# Fitting a nanobody to carbon monoxide dehydrogenase

How does a binder grip a surface where oily side chains sit among charged ones? Covering the oily parts is favorable, but it can also strip water from the charges beside them. This site, on a protein sequence from Alphaproteobacteria labeled as carbon monoxide dehydrogenase, poses that problem across helices, loops and a glutamate-rich strand.

Target sequence: MQIEQSFTVNAPRSRVWTLIRDPEQMITCVPGCESIEETGPDTYKAAVVVSVGPIKARFSMTIKVIEETIMEYVRTESKGEEGSRASVVQAISDMRLTDTPEGGTEIHYSSTVEISGRLGRYGSGMMKKIATKLAAKFEDSFRAMAEKQEEVC

The starting binder is a 121-residue nanobody: QVQLVESGGGLVQAGDSLRLSCAASGLTSGISDMGWFRQAPGREREFVASIRRNGNPSYGTDSVKGRFAISRDNAKNTMYLQMNSLKPEDTAVYYCAALARDSSGRLDIYWGQGTQVTVSS

This is the structural model for those sequences.
């Protein structure tokens, strides 16, 4: 299934980029994320619990940055497994940052997601609806974090 | 704290080569990503090339990719940009940037002060 969204935040592109690249900040914005840790250069492991509608699943996720242009673009390859491989999720995701005329950042997100096993039986329509809801939650949390003004002493 | 210093700019003729260097100091930990940006007069700052800690490069345009090569020496915390077959349109101030942690442990982007590259026809 394909997911494509755009949203804006009122923060400079450099700040948006530093937040996206920091797992300690991203853990607070990703719905259901219990942990994110860097396991190697540009490689991360995360535990994510999804509880939306009829869907309740705990995933062990591996995320690898496969292409990156500082402050402009990142591409990741992700694989998630539920329990004893009851469900498998694979994704190739792109995120691109551009400036807005007001000094903010527009974030373009695109993802190709394949789901198999138990959750794959819900079909792509239900899964896309759930992914869209989780993306909206991420967008709200990320905007709130990115638009906080840092204190200057 | 973290400081980036560019060097290697100058005035050259079209077709010449230059090698830019960016040395980082004041680090509390290693640098994650480094990159080069450039800004010509009256234009927005644009991405030129970047390099990840593992050495994988990325380039802005196909014409830059074929003429410029980025590399880094992690032991020296130094990044290089080899610019070959220079053209007048490459004239700009070249800035290095690095993603590194500040003293509080937060990631931030640091910039050098820039080095002028001028290519005359």
């Amino acid at each position: 299934m394909q997911i494509e969204q755009s949203f804006t935040v009122n923060a400079p592109r450099s700040r948006v980029w530093t937040l996206i690249r920091d797992p300690e900040q991203m853990i607070t914005c990703v719905p259901g994320c219990e942990s994110i840790e860097e396991t190697g250069p540009d490689t991360y492991k995360a535990a994510v619990v999804v509880s939306v509608g009829p869907i309740k699943a705990r995933f062990s996720m591996t995320i690898k940055v496969i292409e990156e242009t500082i402050m402009e673009y990142v591409r990741t390859e992700s694989k998630g497994e539920e329990g004893s491989r009851a469900s498998v999720v694979q994704a190739i995701s792109d995120m691109r940052l551009t400036d807005t005329p007001e000094g903010g950042t527009e974030i373009h997100y695109s993802s190709t997601v394949e789901i198999s096993g138990r959750l794959g039986r819900y079909g792509s329509g239900m899964m896309k609806k759930i992914a869209t809801k989780l993306a909206a939650k991420f967008e709200d949390s990320f905007r709130a974090m990115a638009e906080k003004q840092e204190e200057v002493c | 704290q973290v400081q980036l210093v560019e060097s290697g700019g100058g005035l050259v003729q079209a077709g010449d080569s230059l090698r830019l260097s960016c040395a980082a100091s004041g680090l509390t930990s290693g640098i994650s990503d480094m990159g080069w940006f450039r800004q010509a007069p009256g234009r927005e700052r644009e991405f030129v090339a970047s390099i990840r800690r593992n050495g994988n490069p990325s380039y802005g345009t196909d014409s830059v990719k074929g003429r410029f090569a980025i590399s880094r020496d992690n032991a020296k915390n130094t990044m290089y940009l080899q610019m070959n077959s220079l053209k007048p349109e490459d004239t700009a101030v070249y800035y290095c940037a690095a993603l590194a942690r500040d003293s509080s442990g937060r990631l931030d982007i640091y910039w050098g002060q820039g080095t002028q590259v001028t290519v005359s026809s």

Numbering is sequential along each chain, with no antibody scheme applied. All structures and binding effects here are computed from modeled interfaces, not measured.

At the start, the nanobody's CDR1 and CDR3 loops meet the target's R21, while CDR2 reaches its D42, V65 and T69. Framework residues F37, F47 and W111 lie against the target's T69–E72 stretch. Each trial applies one or more swaps to the running best, initially this design, and is compared with it.

## S58L

Per the model, S58L probably lowers affinity sharply. CDR2's S58 hydrogen-bonds to the target's T69, and the leucine variant has no reliable pose. Leucine is bulkier and has no hydroxyl, so it may be a poor match for this polar contact.

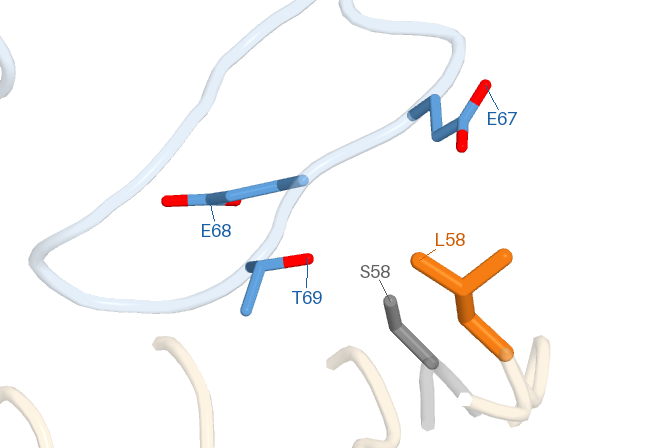
S58L near the target's E67, E68 and T69, with the old side chain gray, the new one orange and target residues blue. Each close-up shows one of several predicted models, with close polar atoms joined by dashes; some don't hold up in repeat predictions, and the text doesn't count them.

## L107G

The interface after L107G is predicted to be far less stable. L107, in CDR3, rests against the target's R21 and D22, and with glycine the model cannot place the binder confidently. Losing the side chain may both uncover that surface and loosen the loop.

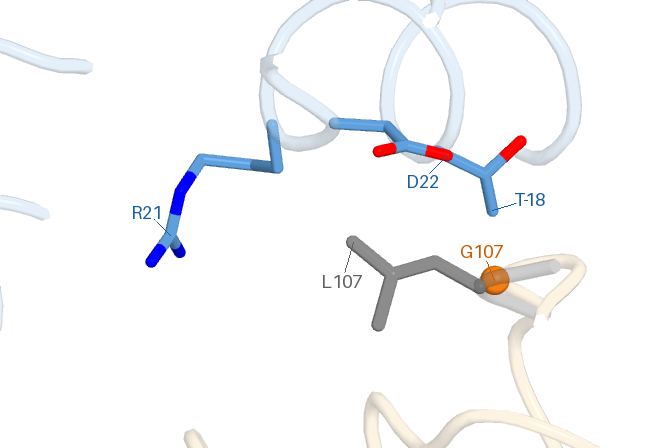
L107G, laid onto the earlier design's pose, with the target's T18, R21 and D22.

## L107T

Predicted binding under L107T is severely impaired, again without a dependable pose. Threonine offers a polar group to the target's R21 and D22, but it is shorter than leucine. Even charged residues have carbon stems to lean on, and threonine may not reach them.

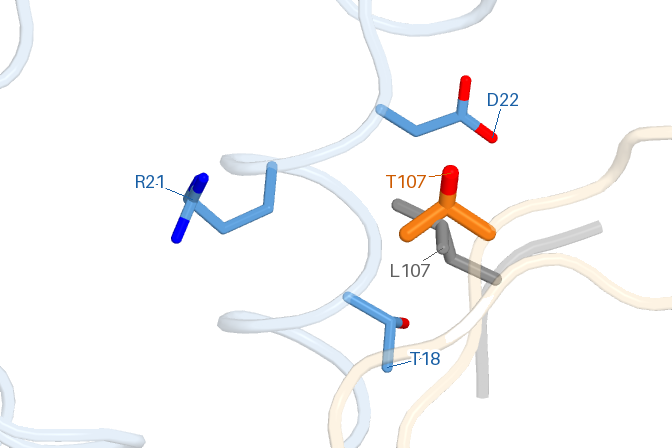
L107T beside the target's T18, R21 and D22.

## I109V

Modeled binding after I109V is about unchanged. CDR3's I109 touches the target's S14, W17, T18 and M71, while the smaller valine keeps S14 and M71. Elsewhere, the binder's R52 stops packing against target V65, and its R101 loses a salt bridge to target D22. These losses appear tolerable, but with no gain, isoleucine stays.

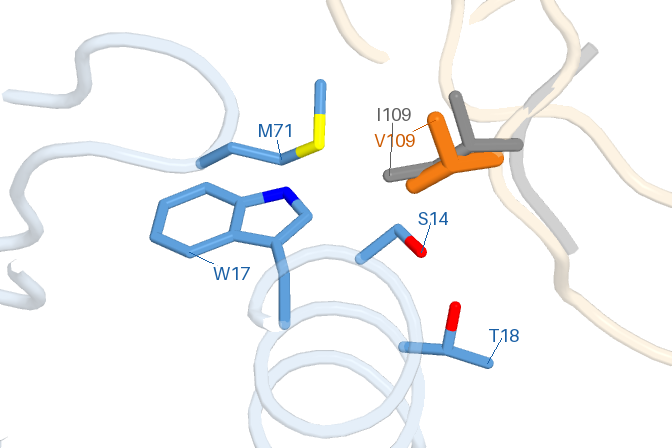
I109V among the target's S14, W17, T18 and M71.

## S32I+D33F+I109P

Upon S32I+D33F+I109P, the complex is expected to form far less readily. No convincing pose emerges. The CDR1 swaps remove S32's hydrogen bond and D33's salt bridge to the target's R21, while proline constrains the CDR3 backbone. Any of these could be responsible.

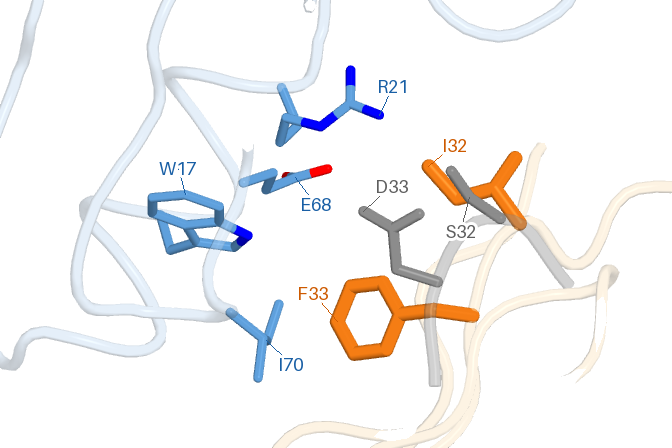
D33F and S32I with the target's W17, R21, E68 and I70.

## L99T

The model suggests that L99T leaves affinity much as it is. CDR3's L99 lies against the target's R21, whereas threonine only grazes its W17 and I70. This leucine's contact seems dispensable, though the swap earns no place in the running best.

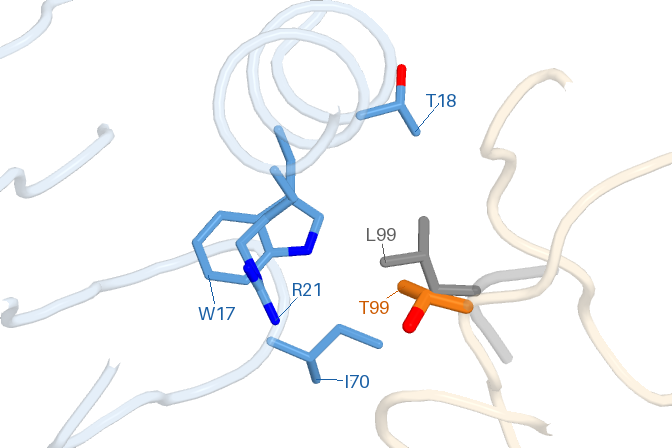
L99T near the target's W17, T18, R21 and I70.

## L107Y

With L107Y, the modeled interface is less stable. Tyrosine packs against the target's R21 and D22 just as leucine does, so the contacts alone don't explain the drop. It costs less than glycine or threonine, suggesting that bulk helps here but leucine's shape fits better.

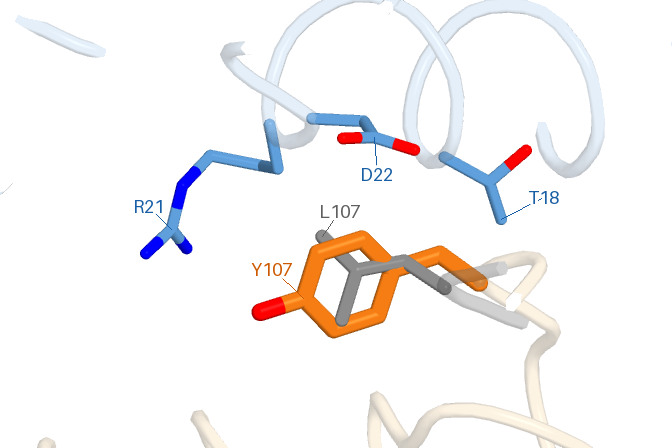
L107Y beside the target's T18, R21 and D22.

## S32H+S50E+L99R

Binding under S32H+S50E+L99R is predicted to suffer badly, and the pose becomes uncertain. Histidine replaces a serine that bonds to the target's R21. Glutamate arrives in CDR2 near the target's E68, and arginine in CDR3 near its R21. Repulsion between like charges is plausible, but no swap is isolated.

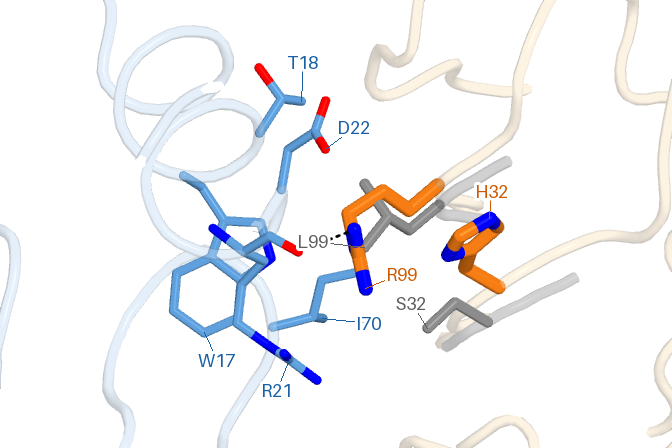
L99R and S32H with the target's W17, T18, R21, D22 and I70.

## S58N+L99V+L107F

Computed binding after S58N+L99V+L107F is greatly reduced, with no trustworthy pose. The swaps alter the serine that bonds to the target's T69 and both leucines lying on its R21. Positions 58 and 107 are already sensitive on their own, which makes them suspects without settling the blame.

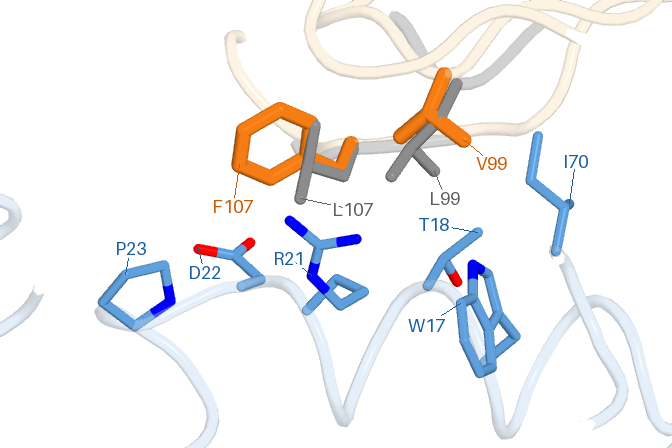
L107F and L99V near the target's W17, T18, R21, D22, P23 and I70.

## G35F

With G35F, the complex is predicted to form much less readily. G35, in CDR1, just brushes the target's I70, and the phenylalanine variant finds no clear pose. A ring may crowd the space that I70 needs.

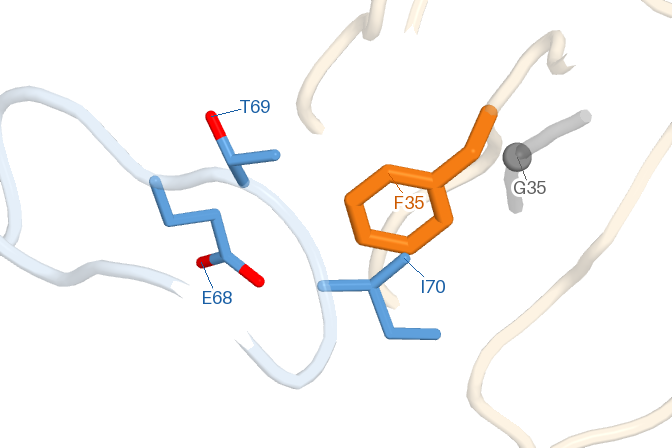
G35F facing the target's E68, T69 and I70.

## R52P

Per the model, R52P probably makes little difference to affinity. CDR2's R52 forms a salt bridge with the target's D42, packs against its V65 and hydrogen-bonds to that residue's backbone. Proline gives all this up and only skims target E68. Arginine stays for now, although its bonds may barely repay the cost of shedding water.

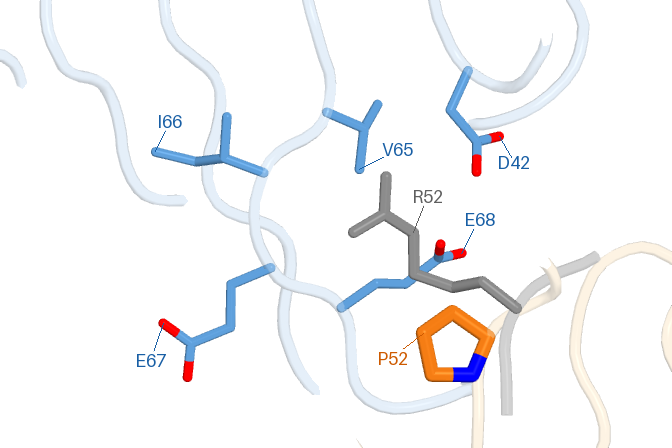
R52P beside the target's D42, V65, I66, E67 and E68.

## R52F

The interface after R52F is predicted to be more stable. Phenylalanine spreads across the target's D42, V65, I66, E67 and E68, and the binder's neighboring R53 takes over the salt bridge to D42. Since proline brings no gain, the benefit probably comes from covering the strand, perhaps helped by R53, more than from simply removing arginine. R52F enters the running best.

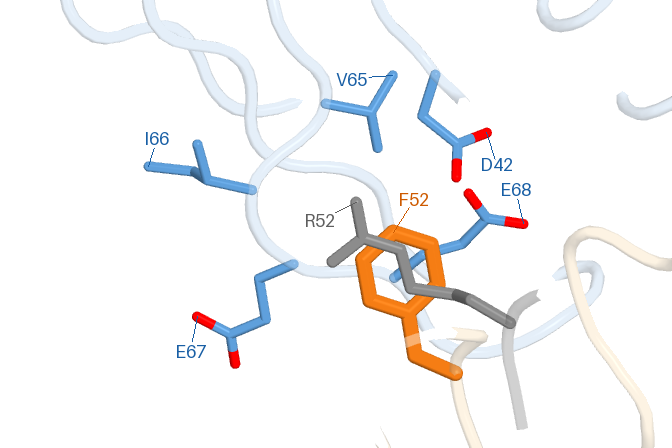
R52F with the target's D42, V65, I66, E67 and E68.

## G35N+N54F+D108A

Modeled binding under G35N+N54F+D108A is strongly impaired. N35 now presses against the target's I70, and CDR2's F54 reaches its P41, where asparagine only grazed I66. In CDR3, A108 skims target T18 as aspartate did.

Binder I109 also gains contact with target I70, but D33 loses it, and framework F37 and F47 lose target M71 and E72, respectively. The new contacts may come at the expense of the overall fit, though no single swap can be blamed.

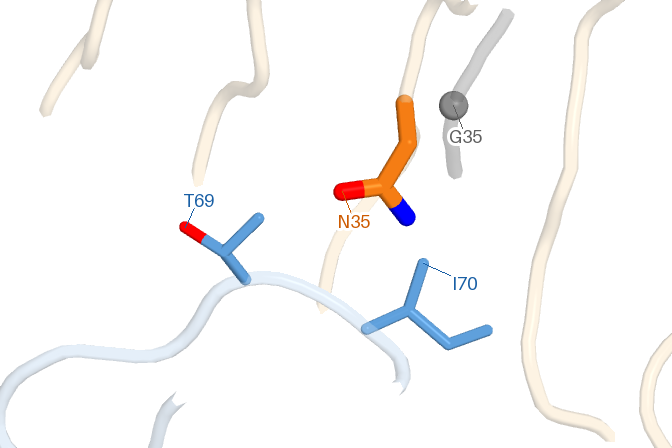
G35N beside the target's T69 and I70.

## D33I

Predicted binding after D33I is improved. In the running best, CDR1's D33 hydrogen-bonds to the backbone of the target's I70 but sits near the like charge of its E68. Isoleucine packs against target E68, T69 and I70 with no charge conflict.

Nearby, binder S50 picks up a hydrogen bond to the I70 backbone, S32 bonds to target E68, and F47 trades target E72 for I70. Less repulsion and a better match to the oily I70 probably both contribute. D33I is carried forward.

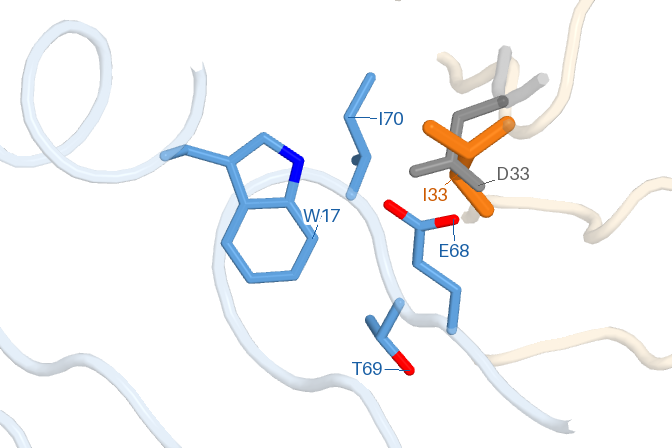
D33I with the target's W17, E68, T69 and I70.

## G30S+S32K+F52M

Upon G30S+S32K+F52M, the complex is expected to form more readily. CDR1's position 30 makes no lasting target contact before or after. K32 exchanges serine's hydrogen bonds to the target's R21, D42 and E68 for a salt bridge with its E38. M52 leaves D42 but still covers the target's V65–E68 strand.

Binder N56 gains a hydrogen bond to the backbone of target I66, and R101 switches its salt bridge from target E38 to D22. Binder R53 loses target P41 and D42. The new charge pairings may help, but the credit belongs to the set, and all three swaps join the running best.

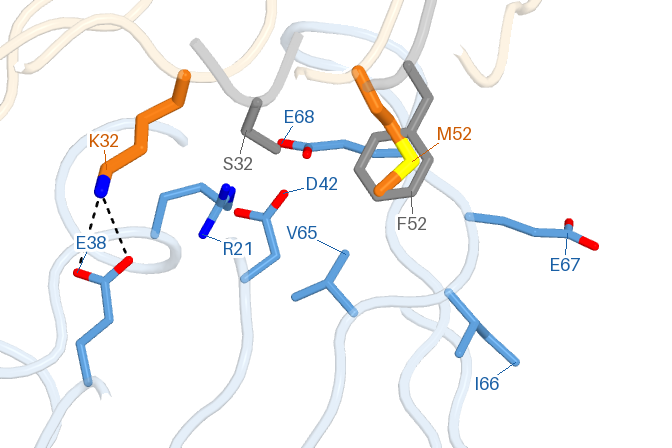
F52M and S32K with the target's R21, E38, D42 and V65–E68.

## K32R+G35I+S58K

According to the model, K32R+G35I+S58K probably weakens affinity greatly. The binder has no secure pose. Arginine retains the charge that pairs with the target's E38, but isoleucine adds bulk beside its I70, and lysine removes the hydroxyl bonded to its T69. The latter two echo G35F and S58L, though their individual effects here are unknown.

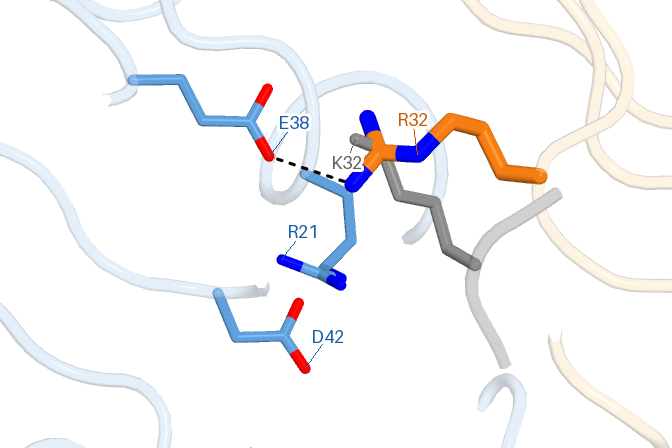
K32R near the target's R21, E38 and D42.

## S50Y+L107I+I109L

After S50Y+L107I+I109L, the computed interface is far less stable, and its pose is unresolved. Tyrosine replaces a small serine that nestles against the target's I70 and bonds to its backbone. The CDR3 swaps move branch points in side chains lying on target R21 and D22, and on S14, T18 and M71. Crowding or altered shape could each explain the loss.

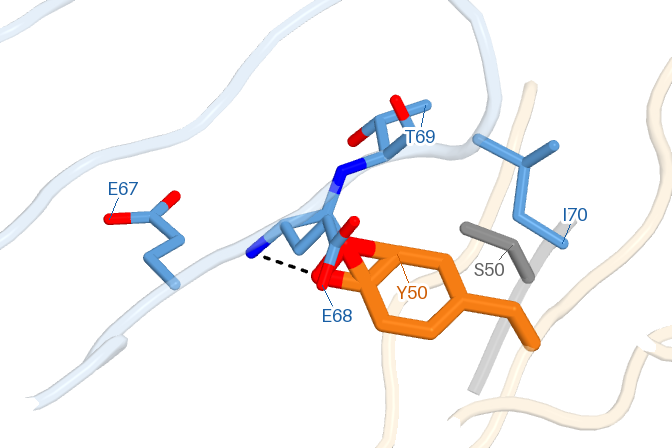
S50Y beside the target's E67, E68, T69 and I70.

## The resulting design

The overall best carries G30S+S32K+D33I+R52M. Its modeled interface is confident, and it is predicted to bind far better than the start.

Final sequence: QVQLVESGGGLVQAGDSLRLSCAASGLTSSIKIMGWFRQAPGREREFVASIMRNGNPSYGTDSVKGRFAISRDNAKNTMYLQMNSLKPEDTAVYYCAALARDSSGRLDIYWGQGTQVTVSS

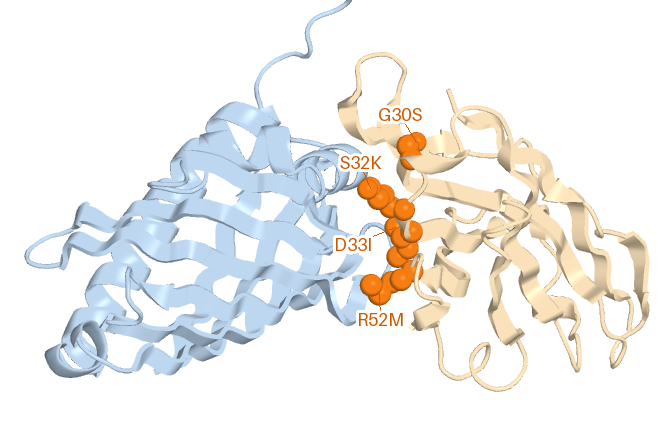
The whole final complex, with the target pale blue, the binder pale orange and side chains that differ from the start as orange spheres.

## What this target wants

The predictions favor nonpolar cover along the target's V65–M71 stretch. On the binder, that means isoleucine over aspartate at 33 and a sizable hydrophobic side chain at 52, either phenylalanine or, alongside other swaps, methionine. Framework F37, F47 and W111 extend the cover across target T69, I70 and M71.

Small residues and hydrogen bonds complete the fit. The favored design keeps G35 beside target I70, with S50 bonding to the I70 backbone, N56 to the I66 backbone and S58 to T69. In CDR3, leucine is the preferred side chain at 107, against target R21 and D22, while 99 tolerates threonine and 109 tolerates valine. Binder K32, R101 and R106 pair with target E38, D22 and E150, respectively, although none of these salt bridges is tested alone.

The predictions argue against adding bulk at 35, replacing S58, trading L107 for a short or aromatic residue, or placing a negative charge next to the target's E68.